A phenylalanine juts from a helix of the target, an MPN domain-containing protein, at a site it shares with several leucines and arginines. The binder is a nanobody, whose three variable loops are called CDR1, CDR2 and CDR3.

Target sequence: MTGISIPDGLLLAMRDMHTERMVAIFADTHGRMLAHELVAEGDHTGLRLSLRQIFTKALSRDARRMVLAHNHPSGSAEPSDSDIASTRRLNQFAASLGIALEDHLIIGKDAITSMRARKFIV

Starting nanobody: QVQLVESGGGLVQAGGSLRLSCAASGYTFSIFIMGWFRQAPGKEREGVAAMMSDGSAALYADSVKGRFTISRDKGKNTVYLQMDSLKPEDTATYYCAALTETGPDDLEFQWGQGTQVTVSS

The predicted pose of the binder on its target:
Amino acid sequence: MTGISIPDGLLLAMRDMHTERMVAIFADTHGRMLAHELVAEGDHTGLRLSLRQIFTKALSRDARRMVLAHNHPSGSAEPSDSDIASTRRLNQFAASLGIALEDHLIIGKDAITSMRARKFIV
Amino acid sequence: QVQLVESGGGLVQAGGSLRLSCAASGYTFSIFIMGWFRQAPGKEREGVAAMMSDGSAALYADSVKGRFTISRDKGKNTVYLQMDSLKPEDTATYYCAALTETGPDDLEFQWGQGTQVTVSS
């Protein structure tokens, strides 16, 4: 787990959703949560991610650290190739702006996958 | 492609002030963040300050908070960096940067040529 406090009810609520949703949890340099916000929503076939929207919200919150979480309605906690690629791209741009992407959590039915623990994020 | 032109660099004594400006032109897609980066000889390029293109929010490196202020002209894609209480450690080439959306889900940093800031002790 990251050093950022994540509301327990948030991850549980996301597990049961019928569409893919991505939430960003924004925190200060000390890991205290500033906000959590919906940053992308998809249909049964995919998630539409807007890096512009993520960074707009991050700067508006003066965020220095963030965690992404999204669910797979299929119940799988495995990241897709697209999930990995977009996470790495987000991580690169966040680092350039001085914002740490601490993790990206994939919420499945029976498991949560940490991309950082799986070494998809360096 | 966005073209970024920096100006305002120079030599200044420690404790002094300088104001950098950066004008963006030639853009055919959204600029949503503009900011300043710096690179001292032998060091990695680092972010200094960034601002939303609409001026609604700004972010600063810890090393410059309280001394540097990023601002912009309304109606233009021009940003400024007011640098006060300058220290020799602030000596670097300062680059203007813009984060642009070049297509759906395509982001790109665009960079200026840089302007030298030298702070003498």

Every structure and binding outcome here comes from computation rather than experiment. Residues are numbered sequentially along each chain, not by an antibody scheme. Each round makes one substitution in the current lead, the best design so far. At first that is the starting nanobody, which cannot be placed reliably on the target.

## Round 1: A58I

Binder Ala58 lies in CDR2, with no dependable contacts to read. What happens when A58I gives it a larger, branched side chain?

Result: The variant ranks worse. Its placement is also uncertain, so contacts offer no explanation.

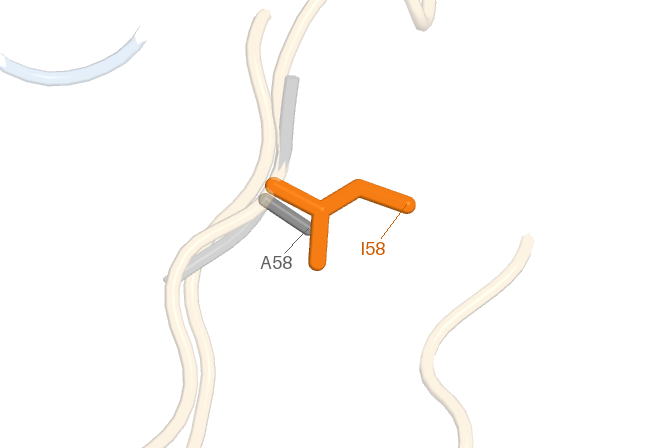
A58I, with no target residue near enough to draw; close-ups show the old side chain in gray, the new in orange and target residues in blue. Dashes in these pictures mark polar contacts in a single prediction; the text goes by what most predictions agree on, which may be fewer bonds.

## Round 2: S30I

S30I replaces a small polar residue in CDR1, its partners unknown, with a hydrophobic one. How does the design respond?

Result: It is predicted to bind more weakly, and still finds no settled position on the target.

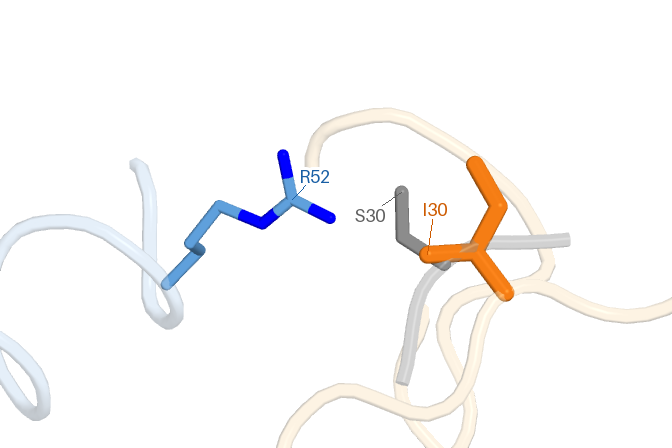
S30I, shown with target Arg52.

## Round 3: I33V

Binder Ile33, also in CDR1, has no assignable contacts either. What does trimming one carbon with I33V do?

Result: The substitution is expected to reduce affinity. Without a trustworthy structure, the cause stays open.

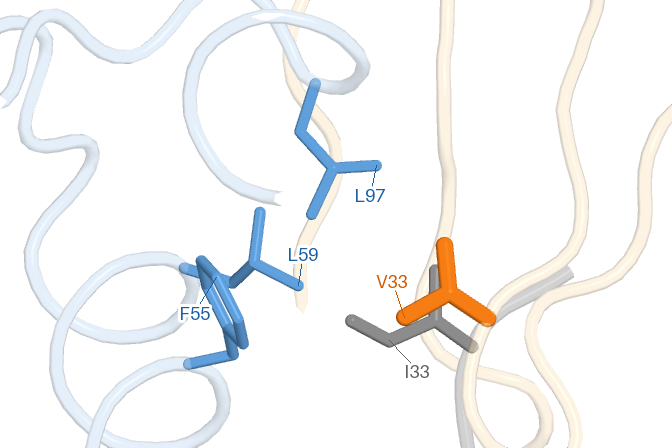
I33V, shown with target Phe55, Leu59 and Leu97.

## Round 4: A57Y

A57Y swaps a methyl group in CDR2 for a large aromatic side chain. With the alanine's surroundings uncertain, what would you expect?

Result: The ranking is essentially unchanged and the placement remains doubtful, so the alanine stays.

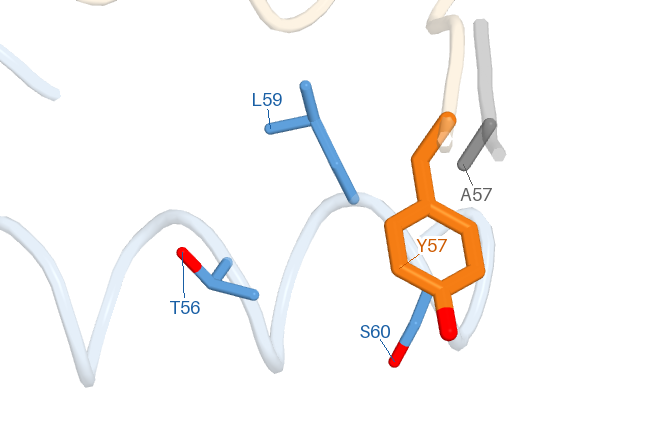
A57Y, shown with target Thr56, Leu59 and Ser60.

## Round 5: L107D

Binder Leu107 sits in CDR3, its contacts unresolved. How does a negative charge fare there, in L107D?

Result: This design ranks worse, again without a reliable placement to show why. The starting nanobody remains the current lead.

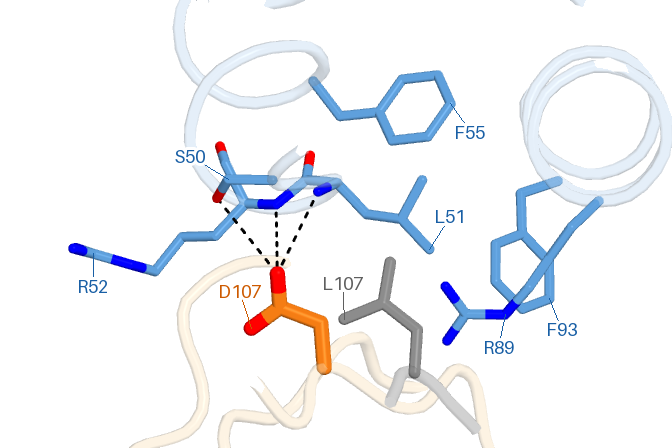
L107D, shown with target residues including Leu51, Phe55, Arg89 and Phe93.

## Round 6: M52L

M52L exchanges a flexible CDR2 methionine, whose partners are unclear, for a branched residue of similar size. What follows?

Result: The modelled interface improves, and M52L enters the current lead. The nanobody now has a credible position, with its Leu52 resting against Thr56 and Leu59 on a target helix. Leucine's less flexible hydrophobic shape may seat more readily there.

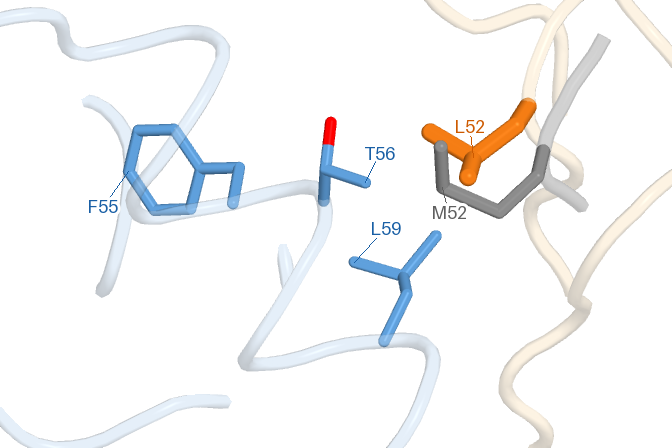
M52L, shown with target Phe55, Thr56 and Leu59.

## Round 7: F32W

In the current lead, Phe32 of CDR1 lies against target Arg52. What comes of enlarging its ring with F32W?

Result: The variant is predicted to bind worse. Tryptophan keeps the arginine contact and also reaches target Phe55, so the contacts alone do not explain the decline. Touching more of the target need not mean fitting it better.

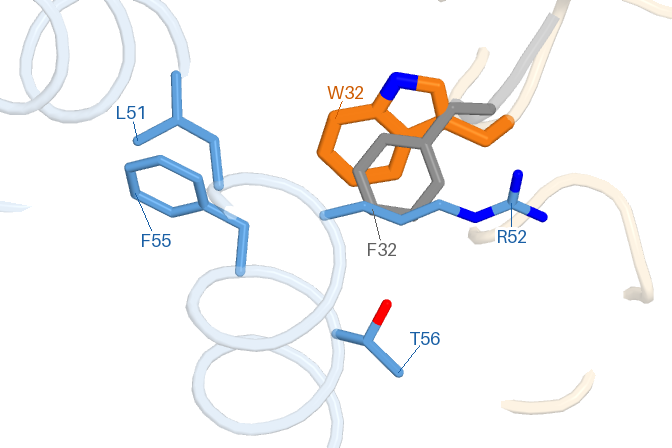
F32W, shown with target Leu51, Arg52, Phe55 and Thr56.

## Round 8: F109T

Phe109 in CDR3 meets target Phe93 and Ser96. How does F109T, with its small polar side chain, compare?

Result: The modelled interface deteriorates. Threonine only grazes Phe93 and no longer reaches Ser96, suggesting that the ring provides useful coverage of this helix.

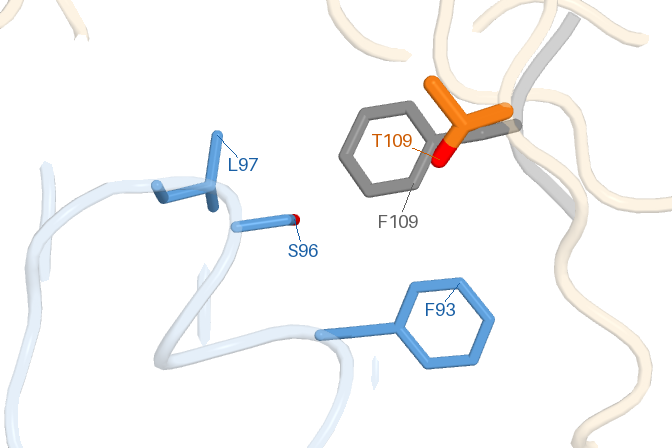
F109T, shown with target Phe93, Ser96 and Leu97.

## Round 9: E108A

Glu108 in CDR3 just brushes target Phe93. What happens when E108A removes its charge and most of its length?

Result: Predicted binding is about the same, and the substitution is not kept. Alanine makes the same glancing contact. Elsewhere, binder Glu101 loses its salt bridge to target Arg52, apparently at little net cost.

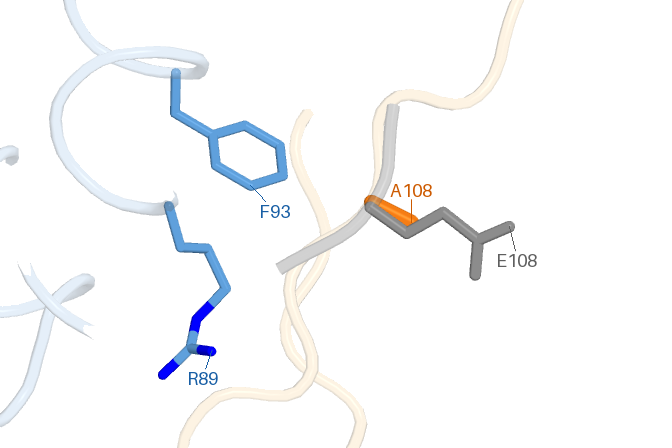
E108A, shown with target Arg89 and Phe93.

## Round 10: I33F

Binder Ile33 now nestles against target Leu59 and Leu97. How do these leucines receive the aromatic ring of I33F?

Result: The design is predicted to bind far more weakly and loses its reliable placement. The ring is probably too bulky. Since valine also ranks worse in the starting nanobody, isoleucine may be near the preferred size.

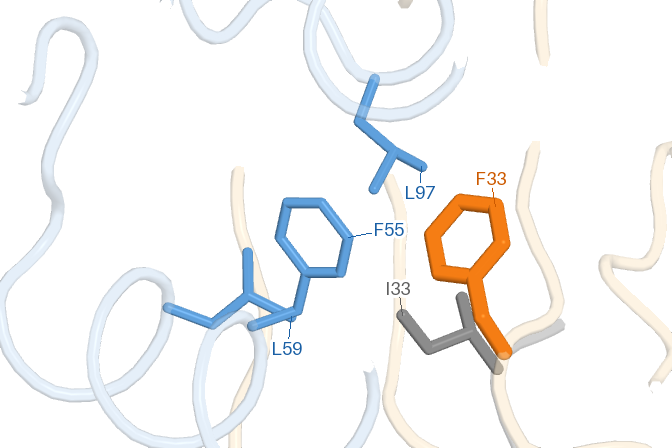
I33F, shown with target Phe55, Leu59 and Leu97.

## Round 11: F32E

Binder Phe32 touches target Arg52, which is positively charged. What if F32E puts a negative charge in its place?

Result: The substitution is expected to reduce affinity sharply, and the complex becomes uncertain. A flat ring can lie along an arginine side chain, and a possible salt bridge seems a poor replacement for that packing.

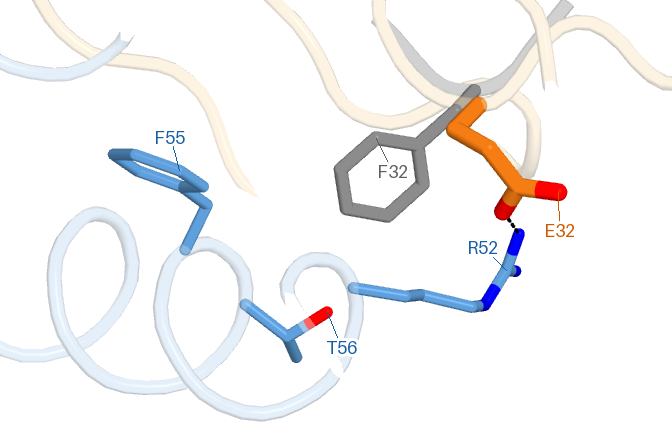
F32E, shown with target Arg52, Phe55 and Thr56.

## Round 12: F32D

F32D replaces the same ring beside target Arg52 with a shorter acid. Where does this version rank?

Result: It ranks far worse than the current lead, with no dependable placement. Taken with glutamate and tryptophan, this suggests a preference for a ring of phenylalanine's size.

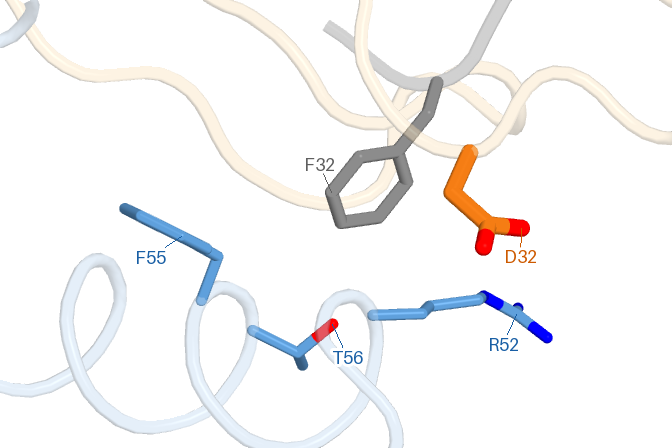
F32D, shown with target Arg52, Phe55 and Thr56.

## Round 13: L52Y

Binder Leu52 sits against target Thr56 and Leu59. What does L52Y do by bringing in a ring and a hydroxyl?

Result: The modelled interface deteriorates severely, and the nanobody's position is no longer clear. Tyrosine may crowd the helix, whereas leucine is more compact than it and shorter than methionine.

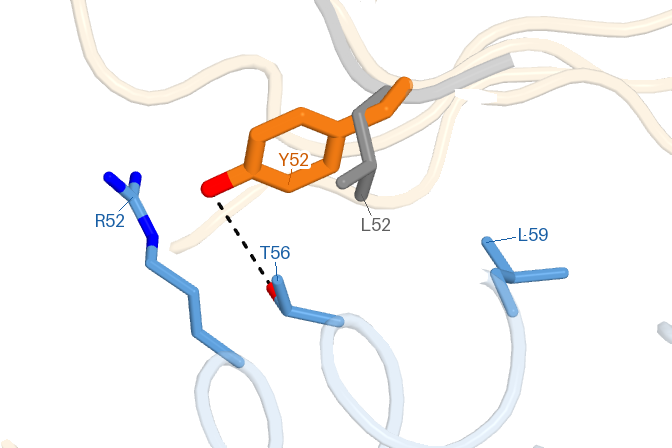
L52Y, shown with target Arg52, Thr56 and Leu59.

## Round 14: L59F

The binder's own Leu59, in CDR2, contacts target Leu59, Asp62, Arg64 and Ile99. How does L59F fare among these mixed neighbors?

Result: Weaker binding is predicted. Phenylalanine still meets target Leu59 and Arg64 but loses Asp62 and Ile99, perhaps because a rigid ring follows this surface less closely.

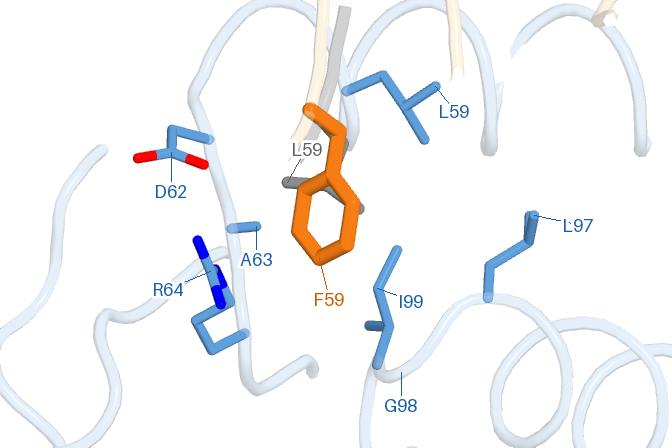
L59F, shown with target residues including Leu59, Asp62, Arg64 and Ile99.

## Round 15: F109V

Binder Phe109 covers target Phe93 and Ser96. What is the effect of F109V, which is smaller but still hydrophobic?

Result: The variant ranks worse. Valine holds on to Phe93 but misses Ser96. Like the threonine result, this points to a need for reach that hydrophobicity alone cannot meet.

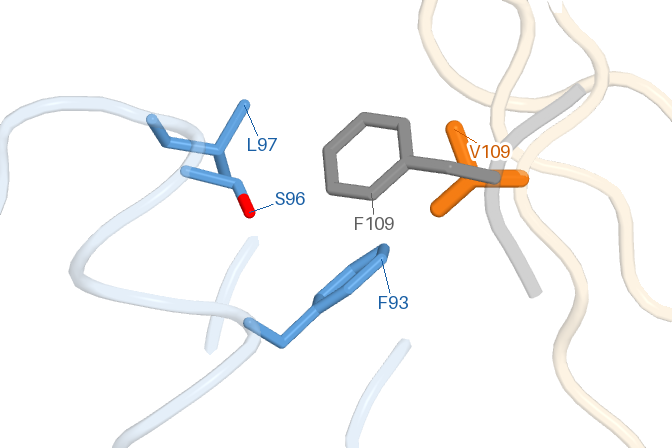
F109V, shown with target Phe93, Ser96 and Leu97.

## Round 16: L107V

Binder Leu107 lies among target Leu51, Phe55 and Phe93. What happens when L107V shortens it?

Result: The design is predicted to bind more tightly, and L107V joins the current lead. Valine gives up Phe55 but keeps Leu51 and Phe93, while its backbone gains a hydrogen bond to target Arg89. The shorter side chain may let CDR3 settle differently while preserving the hydrophobic character that aspartate lacks.

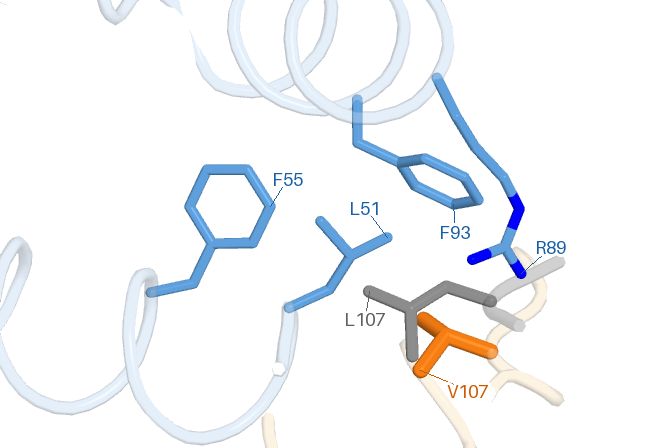
L107V, shown with target Leu51, Phe55, Arg89 and Phe93.

## Round 17: F109W

Binder Phe109 now touches target Leu97 as well as Phe93 and Ser96. How does the larger ring system of F109W compare?

Result: F109W is expected to enhance affinity and is carried forward. Tryptophan retains those contacts and adds a hydrogen bond to Ser96, plausibly through its ring NH. Binder Asp106 and Glu108 also gain salt bridges to target Arg89, so some of the benefit may come from adjustment of the surrounding loop.

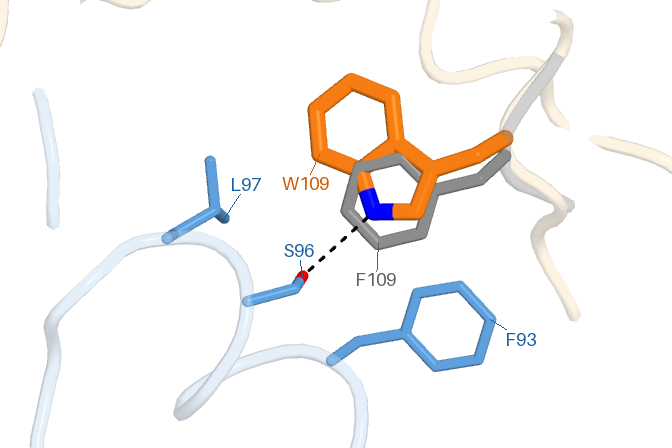
F109W, shown with target Phe93, Ser96 and Leu97.

## Round 18: D105E

Asp105 in CDR3 rests against Arg48 and Leu49 in a target loop, forming a salt bridge with the arginine. What does lengthening the acid with D105E do?

Result: The ranking hardly moves, so aspartate stays. Glutamate touches both residues plus target Ser50, but trades the salt bridge for a hydrogen bond to the Leu49 backbone. The gains and the loss may cancel.

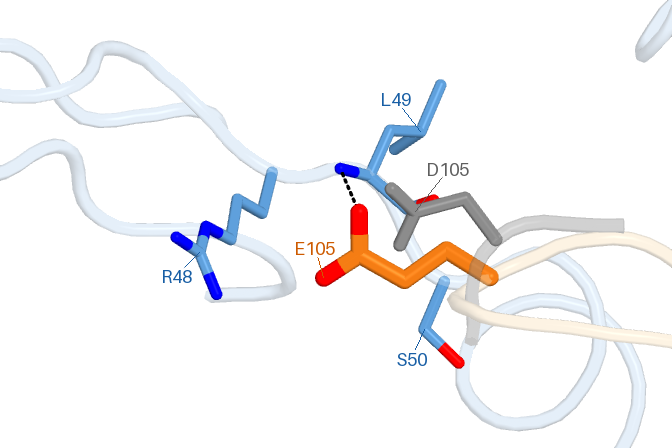
D105E, shown with target Arg48, Leu49 and Ser50.

## What the predictions favor

The best design carries M52L, L107V and F109W. It ranks far better than the starting nanobody, and its interface is predicted with confidence.

Final sequence: QVQLVESGGGLVQAGGSLRLSCAASGYTFSIFIMGWFRQAPGKEREGVAAMLSDGSAALYADSVKGRFTISRDKGKNTVYLQMDSLKPEDTATYYCAALTETGPDDVEWQWGQGTQVTVSS

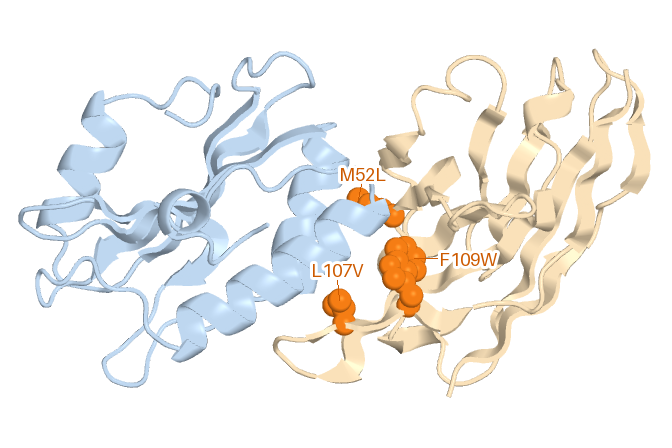
The final complex, with the target in pale blue, the binder in pale orange and the side chains changed by M52L, L107V and F109W as orange spheres.

The predictions favor closely sized hydrophobic side chains against the target's helices. Around target Phe93, that means a compact valine at binder position 107 and a broad, hydrogen-bonding tryptophan at 109, accompanied by binder Leu99. Along target Arg52, Thr56 and Leu59, it means binder Phe32, Ile33 and Leu52. Leucine is also preferred at binder position 59, beside target Arg64 and Ile99.

Around this core, the modelled complex pairs binder acids with target arginines: Asp105 with Arg48, Glu101 with Arg52, framework Asp62 with Arg64, and Asp106 and Glu108 with Arg89. Their individual value is less certain, since variants that lose the Arg48 or Arg52 bridge rank about the same.

The changes to avoid, on these predictions, are aromatic rings at binder positions 33, 52 and 59, small side chains at 109, and tryptophan or especially an acid at 32, even with an arginine next door.